The target is a cupin 2 conserved barrel domain protein from Eubacteriales, possibly a single domain of a longer chain. The site was a mostly hydrophobic patch of strands and adjoining loops, with one acidic side chain.

Target sequence: MSIDKWTKVNNELIGENADMFIISSENITVSKFEFRETIDLSTHSHKNEQTTIVVEGEMTIKFGTIEKKMSAGDACIIPANVPHCAKISKVPFKSYDIFHPIREDFTNKIGK

Starting nanobody (VHH): EVQLVESGGGLVQAGGSLRLSCVASGIGANLDYMAWYRQPPGNERDWVATIYDDGTFYADSVKGRFTVSRDNAKNTLYLQMNSLEPEDTATYYCWDAIKHIWGQGTLVTVSS

In silico complex, binder last:
Amino acid sequence: MSIDKWTKVNNELIGENADMFIISSENITVSKFEFRETIDLSTHSHKNEQTTIVVEGEMTIKFGTIEKKMSAGDACIIPANVPHCAKISKVPFKSYDIFHPIREDFTNKIGK
Amino acid sequence: EVQLVESGGGLVQAGGSLRLSCVASGIGANLDYMAWYRQPPGNERDWVATIYDDGTFYADSVKGRFTVSRDNAKNTLYLQMNSLEPEDTATYYCWDAIKHIWGQGTLVTVSS
């Protein structure tokens, strides 16, 4: 048996001072993010429900009137279709995003 | 054993209003994370509005015209639809995002 591997992908939202990696299955996509600098991430939306899990550093995520400050061990659900933005405020910052259904826009970036 | 039953659909003239209801019943019914979707004839199901914790969120096409709300004492989710347009014609479904349960839908027809 082999272990599935992370694939590095480009994402214009996160800029040059961060790395994004994905693993995608039939039903979910998981993105791993690593930021080396603080940054304000622009507002966007997608049909996918997103769960964000912070591993290291700090971020604030905002959607509607909801604002959540998050550090290592914290998690947040962002409902499907809801516009959201974020601020990375303490680096090094590491997080996972889990999406359902799969992020086809991300998987389309893998060697096709 | 949660069930969702929509009601309040019907025929209405453009510019009119309707209020849809979605009654949640059964053990574990909870309205903290609910949504309205609609399926126009011959088309895919589109997101309309979400209620999540204290926040409400709307698709751009209905923002300002539709209002989602809930009455926890009656286990009922509402969609107030004002300034209806023929393009709002669809079967409207409520969705429990936690239980992954759909209602059977209620038809809204907006004439000329």

Residues are numbered sequentially along each chain, without an antibody numbering scheme. The target's strands contributed Glu49, Phe63, Ile66 and Ile77 to the site, and its loops contributed Gly64, Thr65 and the stretch from Pro79 to Pro83.

The starting binder met this patch with four aromatic residues. Tyr33 in CDR1 hydrogen-bonded to Glu49 and lay against it and Pro79, while framework Trp47 rested on Asn81. In CDR2, Tyr52 contacted Phe63 and Pro79, and Phe57 covered Phe63, Gly64 and Val82.

All structures and binding outcomes here were computed, and none was measured. Each candidate was built on and compared with the template, meaning the best design up to that point. Replacements always refer to the binder.

## Candidate 1

With Y33F, F57E, I98E and H100R, computed binding went down sharply, and no reliable pose emerged. Phe33 lacked the hydroxyl that could bond to the target's Glu49, and Glu57 put a charge where a ring had covered hydrophobic surface. Either could have hurt, though neither was tested alone. The two replaced CDR3 residues, Ile98 and His100, had made no stable contact.

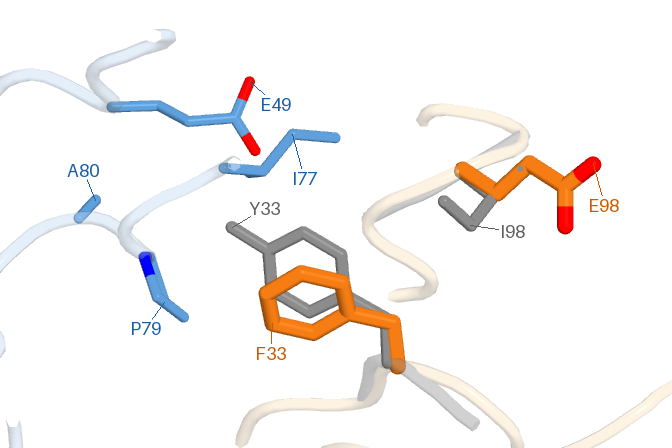
Y33F and I98E on the template's pose near Glu49, Ile77 and Pro79, with old side chains gray, new ones orange and target residues blue. Each close-up shows one of several predicted models, with close polar atoms joined by dashes; the description keeps to bonds found in a majority of the models.

## Candidate 2

The combination of Y33I, T50D, Y52F and G55S was predicted to be strongly deleterious. The complex could not be modelled with confidence, so the new contacts were unknown. Both interface tyrosines had changed, and in CDR2 an aspartate replaced a threonine that had grazed the target's Pro79. Lost packing or a poorly accommodated charge were both plausible causes.

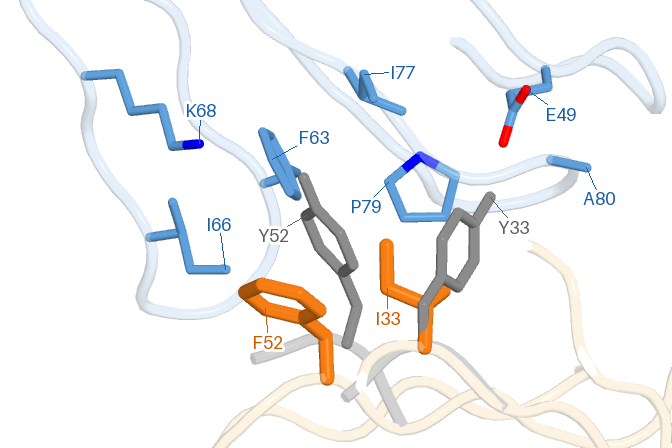
Y52F and Y33I on the template's pose, with target Glu49, Phe63, Ile66 and Pro79.

## Candidate 3

On its own, H100K was predicted to be neutral. The binder's His100 had no lasting contact, and the lysine only brushed the target's Glu49. The charges were complementary, but apparently met too loosely to matter, and the starting design remained the template.

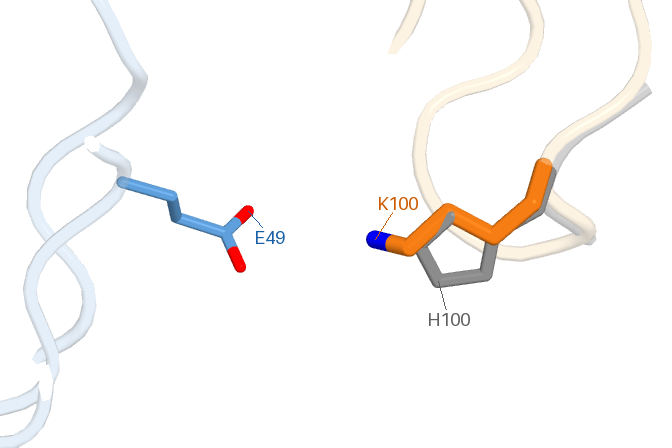
H100K beside target Glu49.

## Candidate 4

Y33K, Y52W and G55Y together left the modelled interaction about as strong as before. Lys33 gave up the tyrosine's contacts with Glu49 and Pro79. Trp52 kept Pro79 and exchanged Phe63 for Ile77, while Tyr55 packed against Ile66, which the glycine had only skimmed. New hydrophobic contacts in CDR2 may have offset the loss in CDR1. None of these replacements was kept.

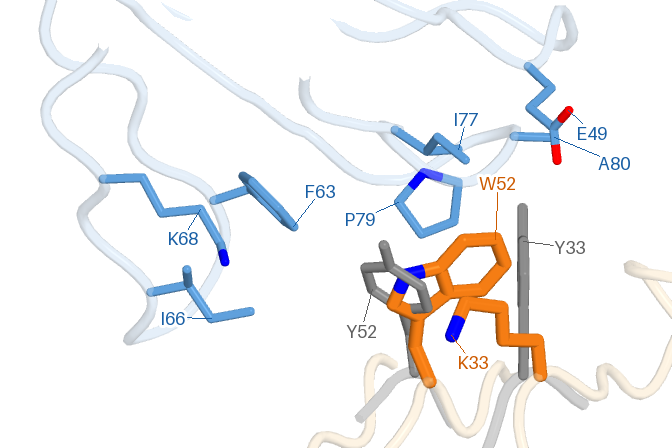
Y52W and Y33K among target Glu49, Phe63, Ile77 and Pro79.

## Candidate 5

Y52S made the modelled interaction much weaker, leaving no dependable pose. The binder's Tyr52 had spanned the target's Phe63 and Pro79, both good partners for an aromatic ring. Serine retained a hydroxyl but had far less reach, so this single replacement suggested that the ring was the important part.

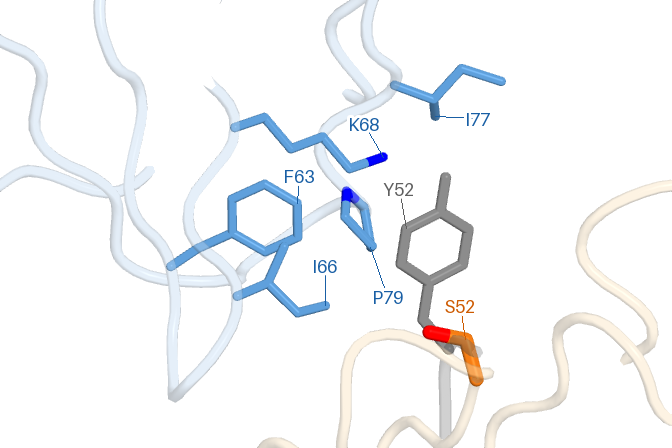
Y52S on the template's pose, facing target Phe63 and Pro79.

## Candidate 6

When Y33W, G55D, F57W and I98R were combined, computed binding went up. Trp33 lost the hydrogen bond to the target's Glu49 but still packed against it and Pro79, and also reached Ile77. Asp55 settled against Gly64 and Thr65, hydrogen-bonding to both the backbone and the side chain of Thr65. Trp57 added Pro83 to the phenylalanine's contacts, while Arg98 made no steady contact.

A carboxylate is well suited to accepting bonds from a loop's backbone amide and a threonine hydroxyl, and the larger rings covered more surface. This candidate alone could not divide the credit. All four replacements entered the new template.

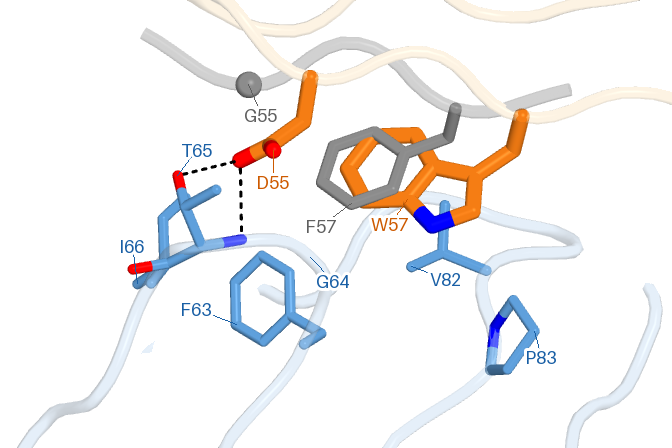
F57W and G55D with target Phe63, Gly64, Thr65, Val82 and Pro83.

## Candidate 7

H100R was predicted to be beneficial. Where the binder's histidine had made no stable contact, the arginine lightly touched the target's Glu49 and the target's own His100. A long cationic side chain near a glutamate may have helped electrostatically, although such faint contacts explained little, and lysine had been neutral on the earlier template. Arg100 was carried forward.

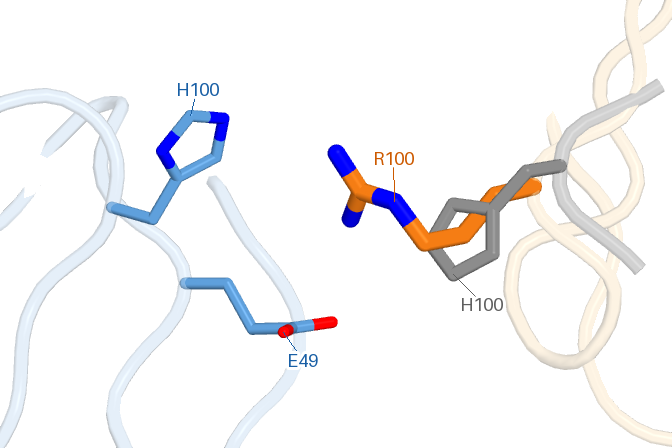
The binder's H100R near target Glu49 and His100.

## Candidate 8

Computed binding fell steeply with Y52D, D53A, D55T and R100Y, and no trustworthy pose was found. Asp52 put a small charged group in place of a ring that by then contacted the target's Phe63, Ile66 and Pro79. The candidate also removed the carboxylate bonded to Thr65 and the positive charge near Glu49. The result agreed with Y52S, but could not be assigned to one position.

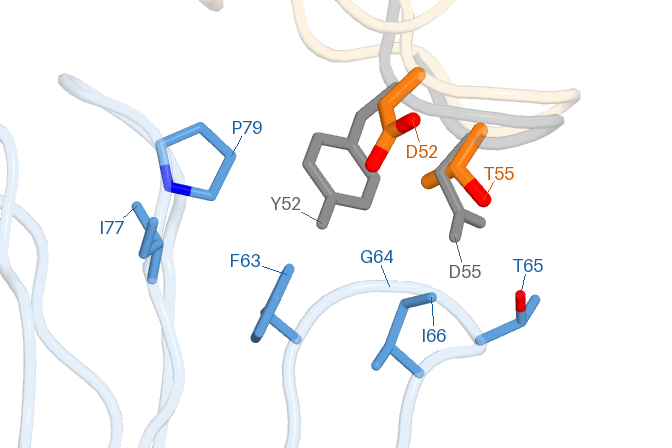
Y52D and D55T on the template's pose, with target Phe63, Thr65, Ile66 and Pro79.

## Candidate 9

The modelled interaction got stronger with A97G. Neither alanine nor glycine at this CDR3 position made steady contact with the target, so direct contacts did not explain the gain. Glycine may have let the loop sit differently: in the resulting model, the binder's Arg100 formed a salt bridge with the target's Glu49. This candidate became the template.

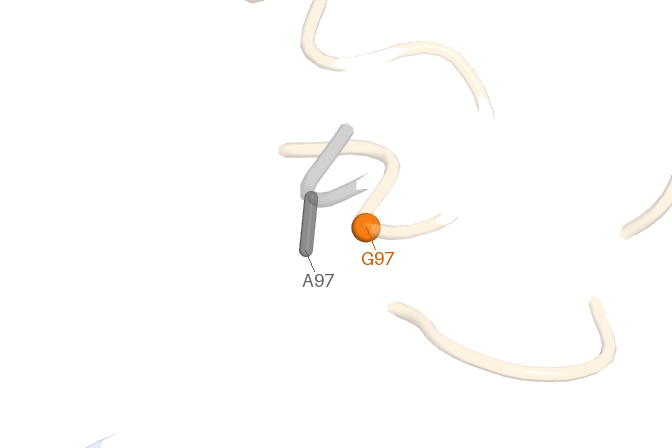
A97G, with no target residue close enough to be drawn.

## Candidate 10

N30S, D53Y and R100K were jointly predicted to be beneficial. Position 30 in CDR1 had no stable contact before or after, and Tyr53 lost the aspartate's marginal touch on the target's Ile66. Lys100 preserved the salt bridge to Glu49, so either basic side chain could make it. No new contact accounted for the improvement, and all three replacements were carried forward together.

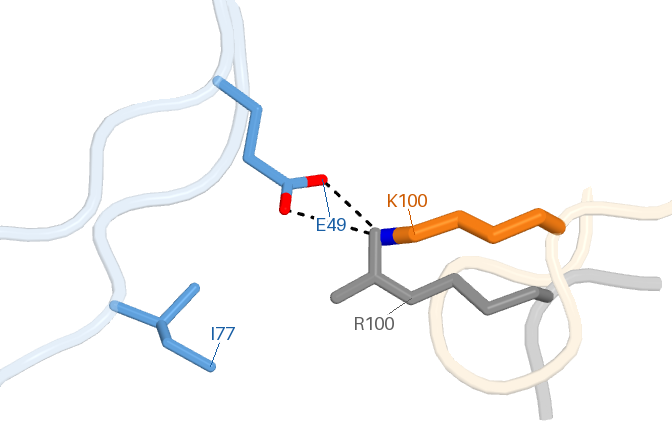
R100K with target Glu49 and Ile77.

## Candidate 11

With T50S, computed binding went down. Both threonine and serine at this CDR2 position only grazed the target's Ala80, so the contacts offered no clear reason. The threonine's methyl group may have filled a little space or supported neighbouring binder side chains. Thr50 stayed.

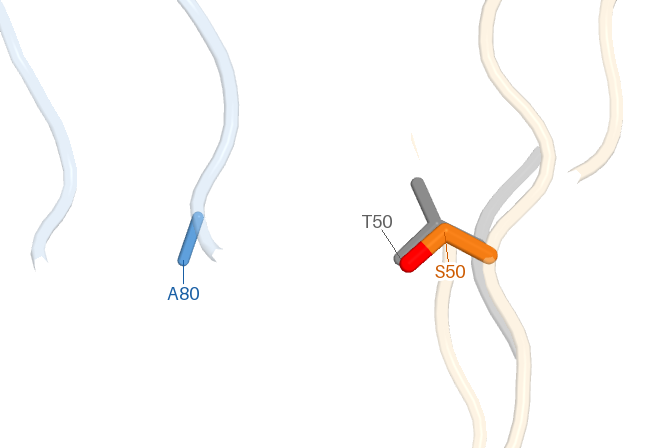
T50S next to target Ala80.

## Candidate 12

Reverting through W57F left computed binding essentially unchanged. Phenylalanine still covered the target's Phe63, Gly64 and Val82, and lost only Pro83. That extra contact therefore seemed dispensable, with either ring sufficient here. The template kept Trp57.

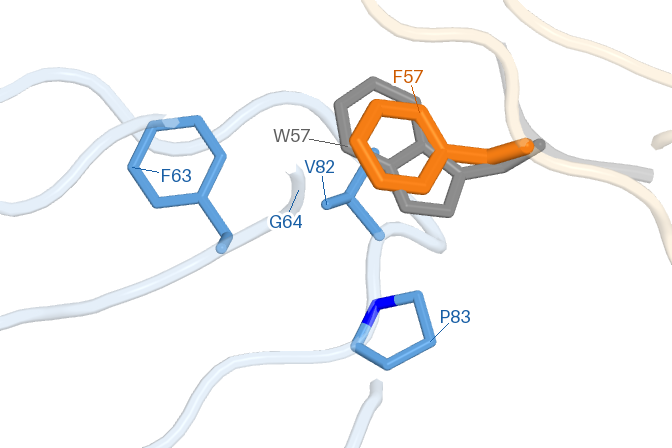
W57F against target Phe63, Gly64, Val82 and Pro83.

## Candidate 13

For W33L, D55M and W57F, the modelled interaction became far weaker. Leu33 held only the target's Pro79, losing Glu49 and Ile77. Met55 lay along Gly64, Thr65 and Ile66 but made neither of the aspartate's hydrogen bonds, and Phe57 now reached only Gly64 and Val82. Elsewhere, the binder's Tyr52 lost Ile66, while its Tyr37 gained a hydrogen bond to Asn81.

Since W57F alone had been neutral, the damage probably came from position 33, position 55 or the combination.

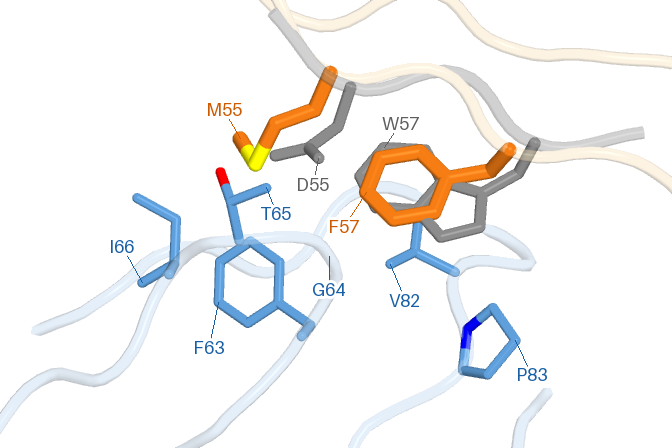
D55M and W57F with target Phe63, Gly64, Thr65, Ile66 and Val82.

## Candidate 14

The single replacement D55V was predicted to be highly deleterious. Valine packed against the target's Ile66 but lost the contact with Gly64 and both hydrogen bonds to Thr65. This isolated position 55, and suggested that a small hydrophobic contact was a poor substitute for the aspartate's polar hold on the loop.

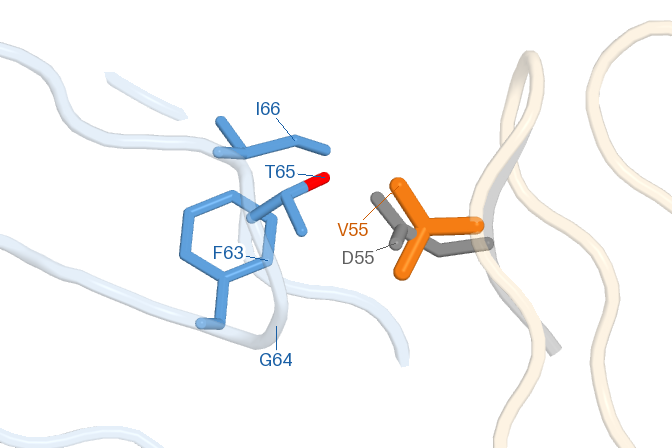
D55V beside target Gly64, Thr65 and Ile66.

## Candidate 15

After W57T, computed binding dropped a long way and the pose became uncertain. The tryptophan had covered the target's Phe63, Gly64, Val82 and Pro83. Given that phenylalanine was tolerated, threonine was probably too small and polar to cover this surface.

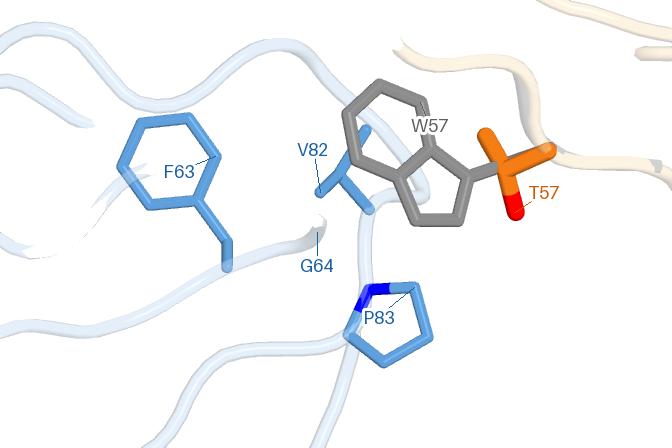
W57T on the template's pose, facing target Phe63, Gly64, Val82 and Pro83.

## Candidate 16

W33Y, D55G, R98G and K99S weakened the modelled interaction greatly. Tyr33 regained its hydrogen bond to the target's Glu49 but did not reach Ile77, and Gly55 had no stable contact at all. Positions 98 and 99 in CDR3 made no steady contact in either form. Losing the bonds to Thr65 was a likely contributor, consistent with D55V, though the other replacements may have mattered too.

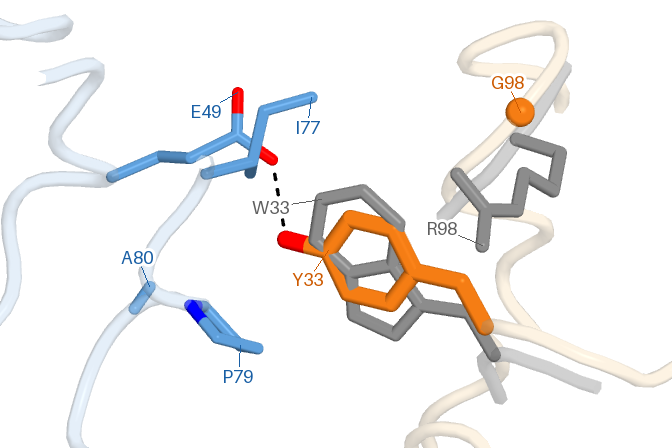
W33Y and R98G with target Glu49, Ile77 and Pro79.

## The final design

Candidate 10 was the best overall, with a confidently modelled interface and much stronger predicted binding than the start. It carried N30S, Y33W, D53Y, G55D, F57W, A97G, I98R and H100K.

Final sequence: EVQLVESGGGLVQAGGSLRLSCVASGIGASLDWMAWYRQPPGNERDWVATIYYDDTWYADSVKGRFTVSRDNAKNTLYLQMNSLEPEDTATYYCWDGRKKIWGQGTLVTVSS

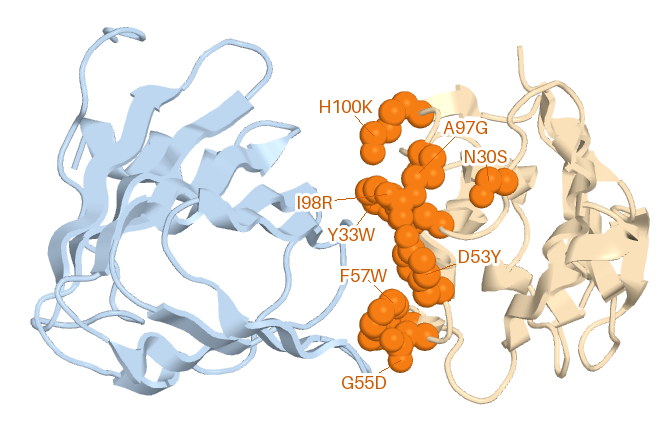
The whole final complex, with the target pale blue, the binder pale orange and side chains that differ from the start as orange spheres.

The predictions favored aromatic coverage of the target's hydrophobic patch: binder Tyr52 on Phe63, Ile66 and Pro79, and tryptophan or phenylalanine at 57 over Phe63, Gly64 and Val82. Trp33 on Glu49, Ile77 and Pro79 belonged to the best designs, although it was never tested alone, and Trp47 on Asn81 was never varied.

Around these rings, the predictions favored Asp55 hydrogen-bonded to the target's Thr65, and lysine or arginine at binder position 100 paired with Glu49. They also preferred glycine to alanine at 97 and threonine to serine at 50, for less clear reasons. They argued most strongly against small polar side chains at 52 or 57, and against giving up the hydrogen bonds of Asp55 for hydrophobic packing.